Designing a small helical binder for a MarR family regulator

An arginine stands out from one helix of the target, with a histidine a turn away, a strip of hydrophobic side chains alongside and acidic residues further back. The target is a DNA-binding MarR family transcriptional regulator from Actinomycetes, and the binder an 80-residue miniprotein. All structures and binding outcomes here were computed, and none was tested experimentally.

Target sequence: MPIEEWPTMTTEPTPRADTAPDDRAAPAPEDLLEPLALVVRGHHDDLTAVAARHGLSTSQARALIALTEPMPMSALAAHLVCDASNATGLIGRMEARGLVVRTPAPGDRRSKVASRTPEGTALAHTIRAEMRAVHGALEALTPEERTALLPLLERLGQLLYA

Starting binder: FIEKMKEMTEKDSKPFRILAALLILSGYEDIYQFGVQIYDELKAGNNDKAIELLEELYEKHKNEDALNDIIKHWEEIISR

Here is the predicted structure of the unmutated complex.
Amino acid sequence: MPIEEWPTMTTEPTPRADTAPDDRAAPAPEDLLEPLALVVRGHHDDLTAVAARHGLSTSQARALIALTEPMPMSALAAHLVCDASNATGLIGRMEARGLVVRTPAPGDRRSKVASRTPEGTALAHTIRAEMRAVHGALEALTPEERTALLPLLERLGQLLYA
Amino acid sequence: FIEKMKEMTEKDSKPFRILAALLILSGYEDIYQFGVQIYDELKAGNNDKAIELLEELYEKHKNEDALNDIIKHWEEIISR
């Protein structure tokens, strides 16, 4: 395999958008997993704390927030990354609290669609308004840090959806 | 797996912290909770407790694709 043809000159655009700093000092990709996990944990912990103040589990709060419009139970289970029996139990407990209702799907009485009640919608808005940890962390960054971070976050988001 | 992690962690907790990060990123609530607990014990220097938590995670989830896929990904990362 011709080494010159593969690794060096024709597959790397010149230049990348900016200057790449010297790769010798760069973190390996796996060095970024720990700080990334801490960001994900921070958001999750915020949701858990806010949900608990309102008597909800983290999964219940995620379900309530996800129901911006009616959703088949199978789609809700997929959204929550759980099996159908877990979604059914979780929604049943929320239905008992008057936060959601389940109704037969149009055209298929055996399928169920979950939707928020007015009380459920109000609680979802309250939970979102109380979740401030990520926004607060972003406010604590300096303007210079946010300026540097914005294109990197946009790039990472683009790569995750490629 | 567990014995490999014990040996590696005696010298450097970084491979175990990488695994904890993958558990936290997994999207599976129970596995996430183990990831957080393991990470906190590692940061506190409680490596023996972190190993106990890993043993518990493994016993609960060893027959599930979710955990096994995470372990395979971790093995690929630490091997290079």

The binder's second helix lay along the target's Leu33, Leu36, Ala37 and Val40, while its third faced that arginine and histidine, Arg41 and His44. Each design was made from the best design so far and compared with it. All mutations are in the binder.

The first design was Ala21→Pro/Tyr32→Ser. Ala21 rested on the target's Leu33, while Tyr32 lay against its Arg41 and His44 and hydrogen-bonded to His44 and Asp45. Predicted affinity fell sharply, and no reliable binding position emerged. Proline probably disturbed the second helix, and serine could hardly replace a ring.

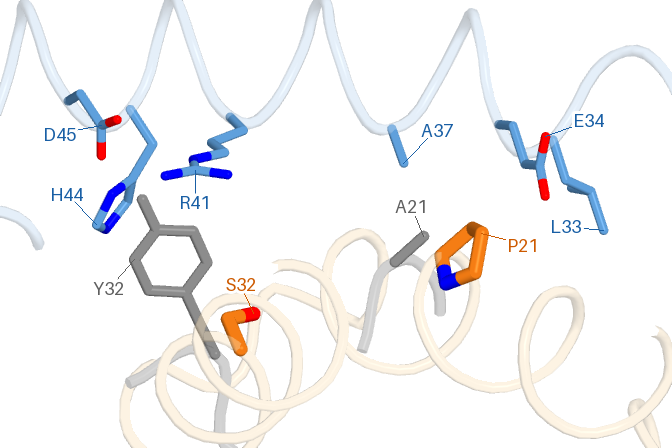
Ala21→Pro/Tyr32→Ser near the target's Leu33, Arg41 and His44, with old side chains gray, new ones orange and target residues blue. Here and below, any dashes link polar atoms that lie close in one sampled model; a bond that most other predictions lack is treated as absent in the text.

Next came Ala21→Pro/Glu29→Asp/Val36→Thr/Tyr39→Trp. On the target, Ala21 touched Leu33, Glu29 hydrogen-bonded to His44, Val36 met Arg41, and Tyr39 covered Glu34 and Leu38, hydrogen-bonding to the former. Again predicted affinity dropped steeply. Asp29 bonded to the target's Ser59 instead, Trp39 lost the hydrogen bond, and the binder's Lys14 lost its salt bridge. The proline remained a suspect too.

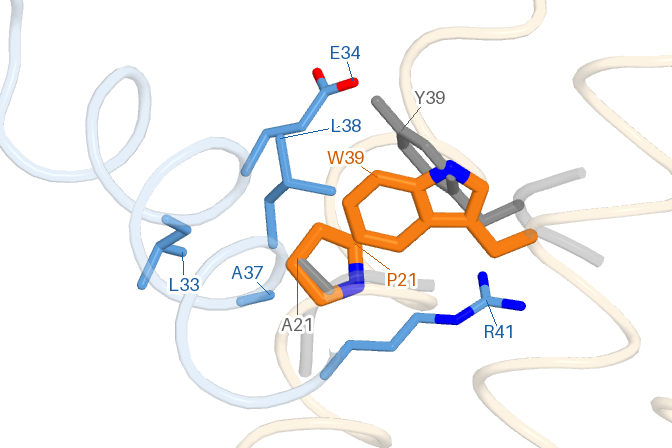
Tyr39→Trp and Ala21→Pro beside the target's Leu33, Glu34 and Leu38.

Ile24→Met/Tyr28→His changed a second-helix residue touching the target's Ala37 and a loop residue touching its Val81. Predicted affinity rose, making this the best design so far. Met24 reached the target's Arg41 as well as Ala37, His28 kept its partner, and Glu29 gained the target's Thr58. Methionine's longer reach may have helped, though the two mutations were not separated.

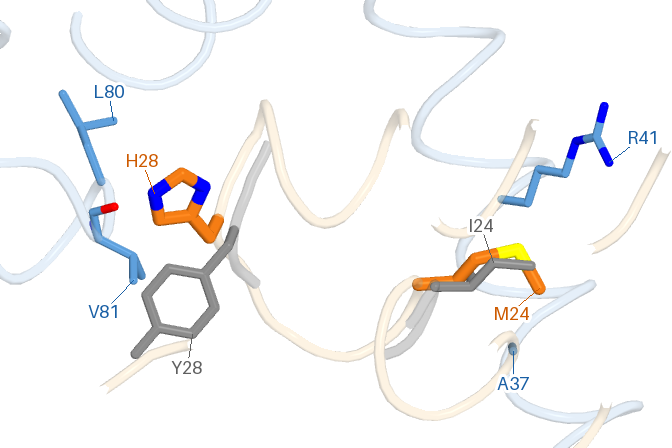
Ile24→Met/Tyr28→His with the target's Ala37, Arg41 and Val81.

With those carried forward, Glu29→Ser/Val36→Ile altered the third helix where it met the target's His44 and Thr58, and its Arg41, respectively. A large fall in predicted affinity followed. Ser29 held no lasting contact, presumably being too short, while Ile36 still touched the arginine.

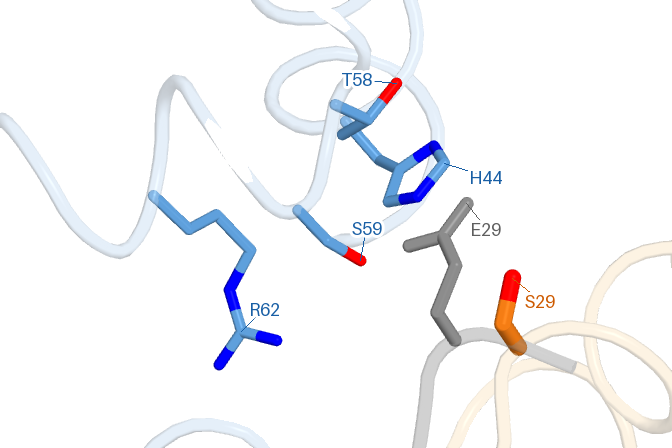
Glu29→Ser near the target's His44 and Thr58.

Ser13→Lys/Met24→Ile/His28→Tyr/Glu64→Asp restored the original residues facing the target's Ala37, Arg41 and Val81, and changed two positions without steady contacts. Predicted affinity went down. Ile24 fell short of the target's Arg41 and Glu29 left its Thr58, suggesting that these contacts had contributed to the earlier gain.

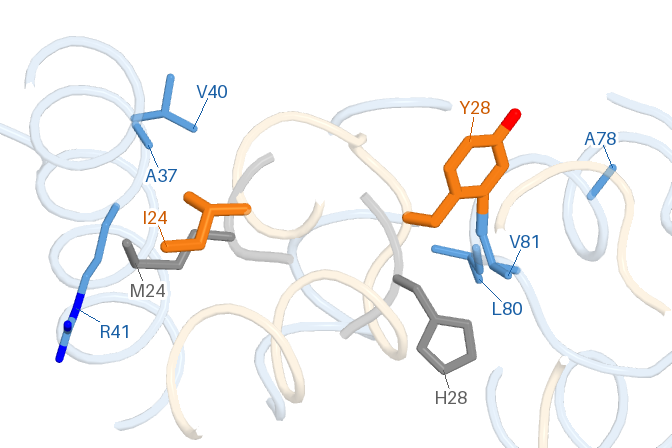
Met24→Ile and His28→Tyr beside the target's Ala37, Arg41 and Val81.

Ser13→Lys/Leu25→Met/His28→Tyr/Glu64→Asp repeated three of those mutations but kept Met24, instead changing the leucine seated on the target's Leu36, Ala37 and Val40. This also lowered predicted affinity. Met25 traded the target's Val40 for Leu33, which the binder's Leu22 no longer touched. Leucine may fit better, but the shared mutations could equally be responsible.

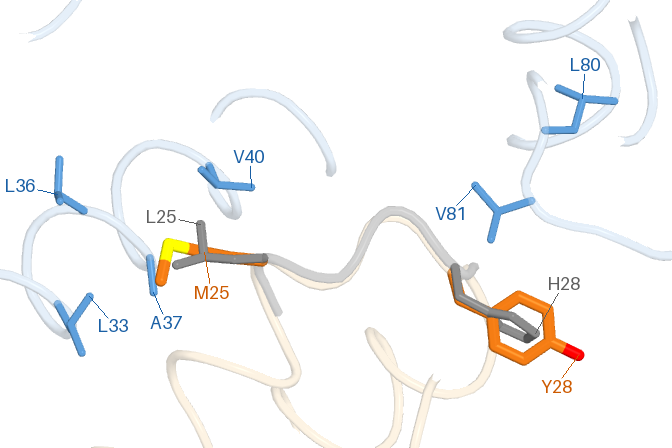
Leu25→Met and His28→Tyr with the target's Leu33, Leu36, Val40 and Val81.

Ala21→Phe/Tyr32→Leu/Tyr39→Lys/Asp40→Glu replaced the alanine on the target's Leu33, the tyrosines at its His44 and Glu34, and the aspartate paired with its Arg41. Predicted affinity plunged, and the binder could not be placed with confidence. Crowding at position 21 and the loss of both rings are plausible causes.

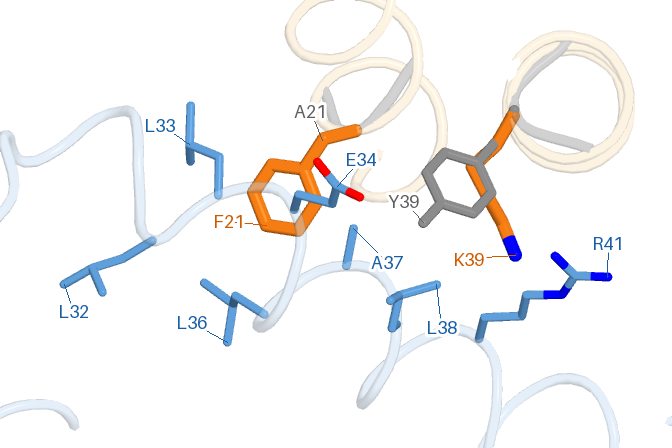
Ala21→Phe and Tyr39→Lys, overlaid on the earlier design's pose, near the target's Leu33, Glu34 and Leu38.

In Lys14→Arg/Val36→Ala, the lysine had formed a salt bridge with the target's Asp31, and the valine had touched its Arg41. Predicted affinity was essentially unchanged, so the pair was not kept. Arg14 bridged to both Glu30 and Asp31 of the target, and Ala36 still met Arg41. An extra exposed salt bridge may be worth little, or the two changes may have offset each other.

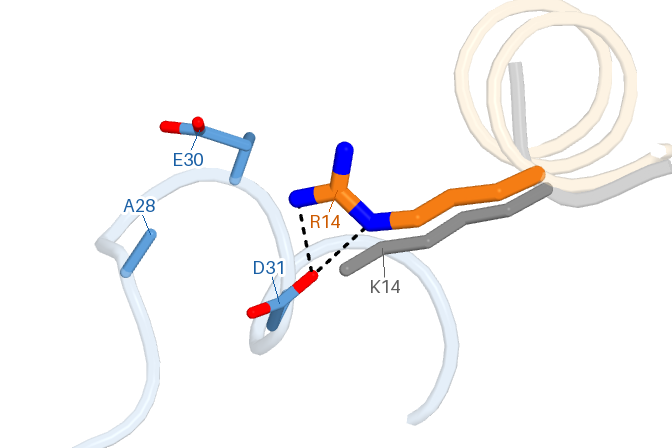
Lys14→Arg with the target's Glu30 and Asp31.

Ala21→Glu/Leu22→Met/Glu29→Arg/Tyr32→Gln changed two residues on the target's Leu33 and two hydrogen-bonded to its His44. The loss of predicted affinity was severe, and the docking was uncertain. An acid against the hydrophobic strip probably hurt, as might a positive charge near the target's Arg62.

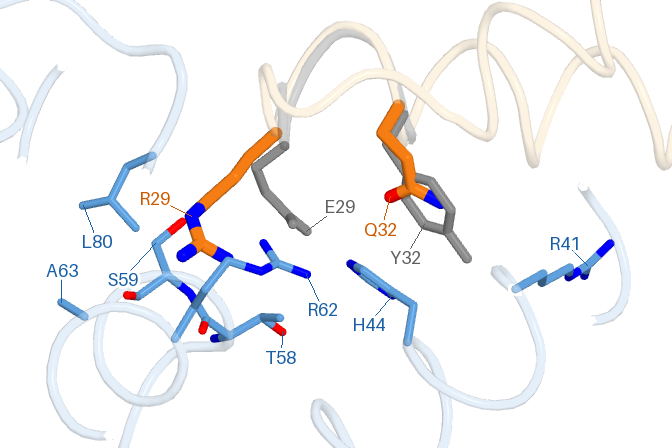
Glu29→Arg and Tyr32→Gln, overlaid on the earlier design's pose, near the target's Arg41, His44 and Arg62.

Ile18→His/Gly27→Leu/Asp40→Gln/Ile77→Glu replaced two isoleucines against the target's Glu30, a loop glycine grazing its Leu80 and Val81, and the acid paired with its Arg41. Predicted affinity fell a long way. Leu27 settled against the target's Val81, but Gln40 only brushed Arg41, Glu77 put a like charge beside Glu30, and Tyr32 lost its hydrogen bond. Poorer charge matching is a likely contributor.

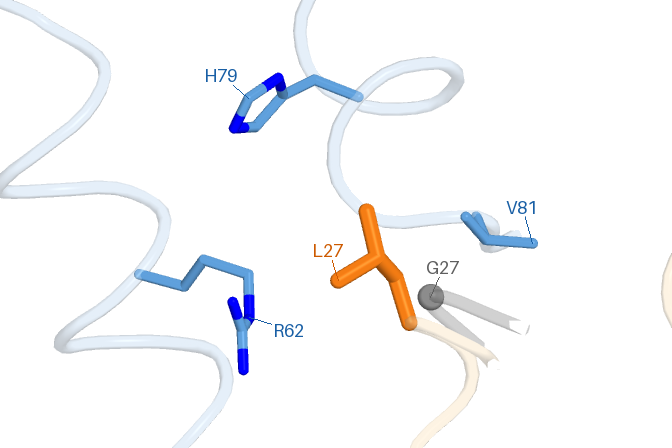
Gly27→Leu near the target's Arg62, His79 and Val81.

Leu22→Ile/His28→Leu altered contacts with the target's Leu33 and Val81, respectively. The result was lower predicted affinity. Leu28 kept its partner, whereas Ile22 scarcely reached its own, perhaps because isoleucine branches closer to the backbone.

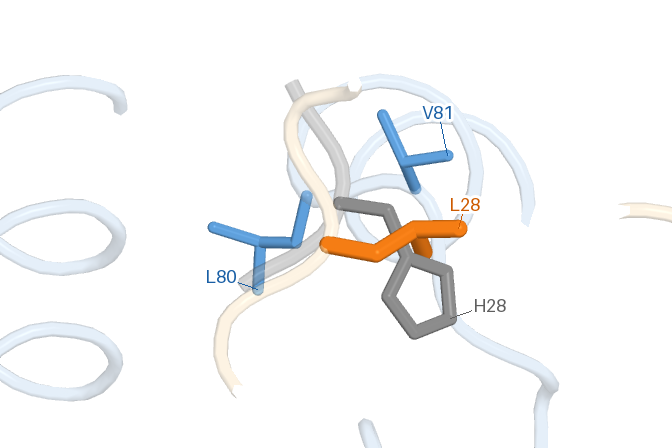
His28→Leu beside the target's Leu80 and Val81.

Ala21→Val/Leu25→Trp/Gln33→Tyr/Asp40→Glu enlarged two residues on the hydrophobic strip, a glutamine skimming the target's His44, and the partner of its Arg41. Predicted affinity declined steeply. Trp25 hydrogen-bonded to the backbone of the target's Leu33, and Tyr33 to its Thr48, but the binder's Ile18 and Leu22 lost their contacts. The added bulk may have levered the second helix away. Glu40 kept its salt bridge but came close to the target's Glu4.

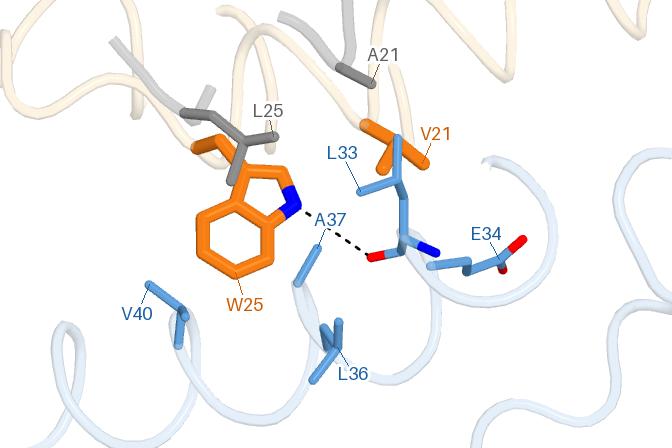
Leu25→Trp and Ala21→Val against the target's Leu33, Leu36, Ala37 and Val40.

Ile18→Leu/Leu25→Ala/Glu29→Ile/Gln33→Phe changed, in order, residues touching the target's Glu30, its hydrophobic strip, its His44 and Thr58, and the edge of His44. Predicted affinity collapsed, leaving no dependable model of the complex. Alanine probably left a hollow over the strip, and isoleucine could not supply the glutamate's hydrogen bond.

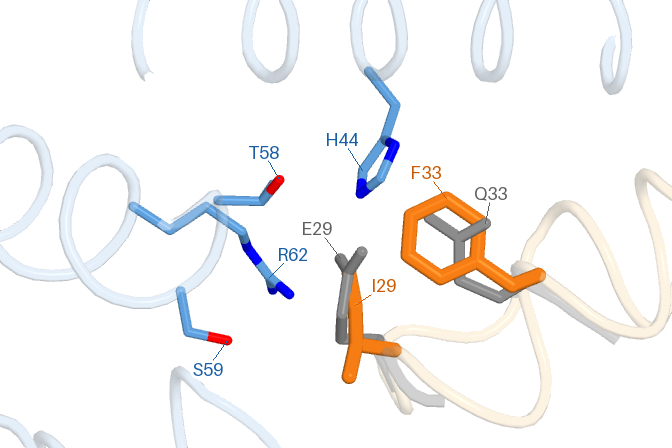
Glu29→Ile and Gln33→Phe near the target's His44 and Thr58.

Met24→Lys/Tyr39→Met replaced the methionine spanning the target's Ala37 and Arg41 and the tyrosine on its Glu34 and Leu38. Here predicted affinity fell heavily, with no clear binding mode. Lysine would bring a positive charge toward the arginine, and methionine lacks the hydroxyl that bonded to the glutamate.

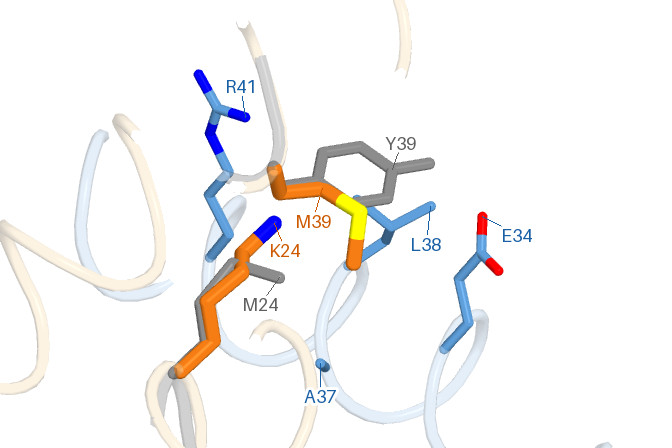
Met24→Lys/Tyr39→Met, overlaid on the earlier design's pose, with the target's Glu34, Ala37, Leu38 and Arg41.

In Leu22→Glu/Ser26→Asn/His28→Tyr/Tyr39→Leu, the leucine had touched the target's Leu33, the serine (lightly) and histidine its Val81, and the tyrosine its Glu34 and Leu38. Predicted affinity decreased. Glu22 and Tyr28 kept their partners, but Asn26 had none, and Leu39 lost both the hydrogen bond and the target's Leu38. A new salt bridge from the binder's Lys43 to the target's Glu34 apparently did not compensate.

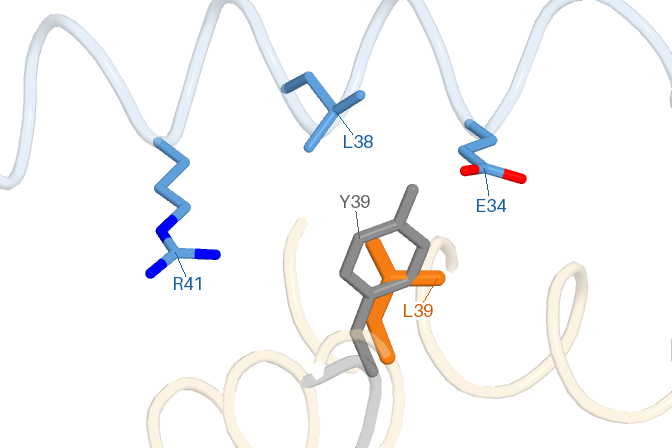
Tyr39→Leu beside the target's Glu34, Leu38 and Arg41.

Glu10→Lys/Lys14→Arg/Tyr32→His/Val36→Ala revisited the residues at the target's Asp31 and Arg41, adding changes to a first-helix glutamate without steady contacts and the tyrosine on its Arg41 and His44. Predicted affinity increased, and this became the best design so far. His32 kept the tyrosine's contacts, Arg14 again bridged both acids, and the backbone of Gly27 gained a hydrogen bond to the target's Arg62. Since Arg14 and Ala36 together had made no difference, the gain probably needed His32, Lys10 or both. The smaller ring may have seated better, whereas Lys10 still had no steady partner.

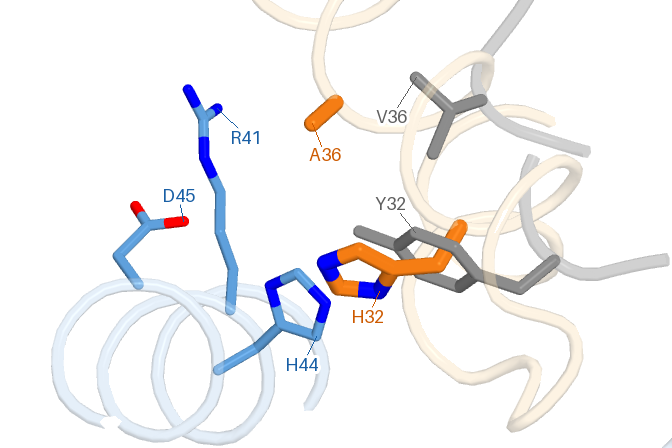
Tyr32→His and Val36→Ala with the target's Arg41, His44 and Asp45.

On that background, Arg17→Gln/Ala36→Ile/Leu42→Met/Ile77→Ala changed an arginine grazing the target's Glu34, the alanine at its Arg41, a leucine without steady contacts and an isoleucine on its Glu30. Predicted affinity dropped sharply. Gln17 lost contact, while Ile36 and Ala77 kept theirs. His32 came off the target's Arg41, possibly crowded by the isoleucine a turn away.

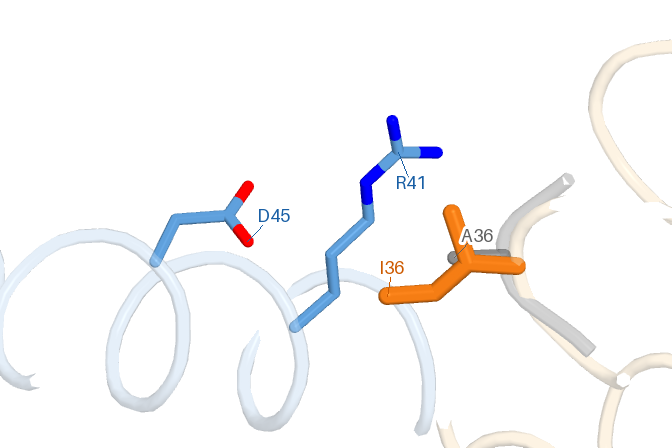
Ala36→Ile near the target's Arg41 and Asp45.

His32→Gln/Gln33→Tyr/Ala36→Tyr/Leu42→Met changed three residues around the target's Arg41 and His44, plus the same leucine. Predicted affinity was much reduced. Gln32 kept the hydrogen bond but not the ring's close packing, and Tyr33 found no partner. Tyr36 covered both target residues, while Met24 lost the arginine, suggesting that a large residue here displaces its neighbours.

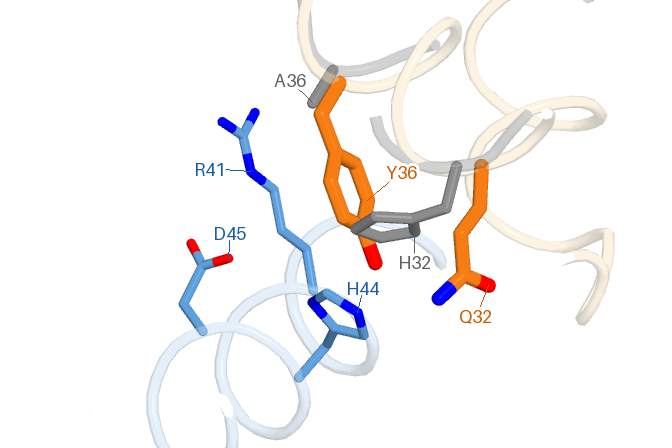
Ala36→Tyr and His32→Gln beside the target's Arg41 and His44.

The best design overall carried Glu10→Lys/Lys14→Arg/Ile24→Met/Tyr28→His/Tyr32→His/Val36→Ala. Its interface was confidently modelled, and its predicted affinity was far above that of the start.

Final binder: FIEKMKEMTKKDSRPFRILAALLMLSGHEDIHQFGAQIYDELKAGNNDKAIELLEELYEKHKNEDALNDIIKHWEEIISR

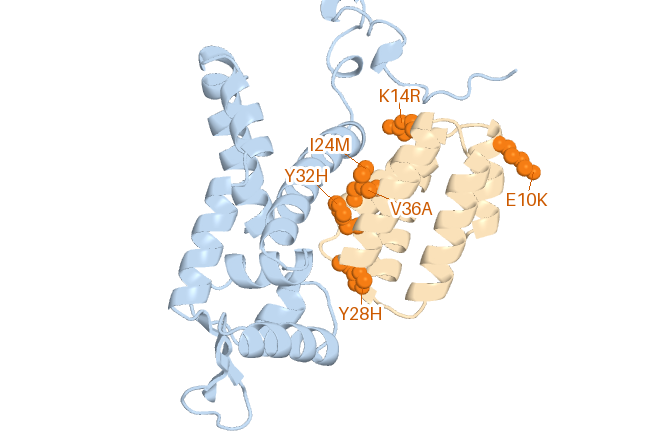
The whole final complex, with the target pale blue, the binder pale orange and side chains that differ from the start shown as orange spheres.

Because mutations always came in groups, the preferences at single positions are inferences. Over the target's Leu33, Leu36, Ala37 and Val40, the predictions favor closely fitted nonpolar side chains: alanine at binder position 21, leucines at 22 and 25, and a methionine at 24 that also reaches the target's Arg41. Around that arginine and the target's His44, they favor glutamate at 29, a hydrogen-bonding ring at 32, a small residue at 36 and aspartate at 40. Tyr39 suits the target's Glu34 and Leu38. In the loop, Gly27 offers its backbone to the target's Arg62 and His28 meets its Val81. At the acidic end, the binder's Arg14 and Arg80 supply salt bridges, and Ile18 and Ile77 rest against the target's Glu30.

The predictions argue against proline in the second helix, extra bulk at 21, 25 or 36, shortening the side chains at 25 or 29, losing the ring at 32 or the tyrosine at 39, and bringing like charges toward the target's Glu30 or Arg41. They favor keeping the existing fit intact, since new contacts often came at the expense of neighbouring ones.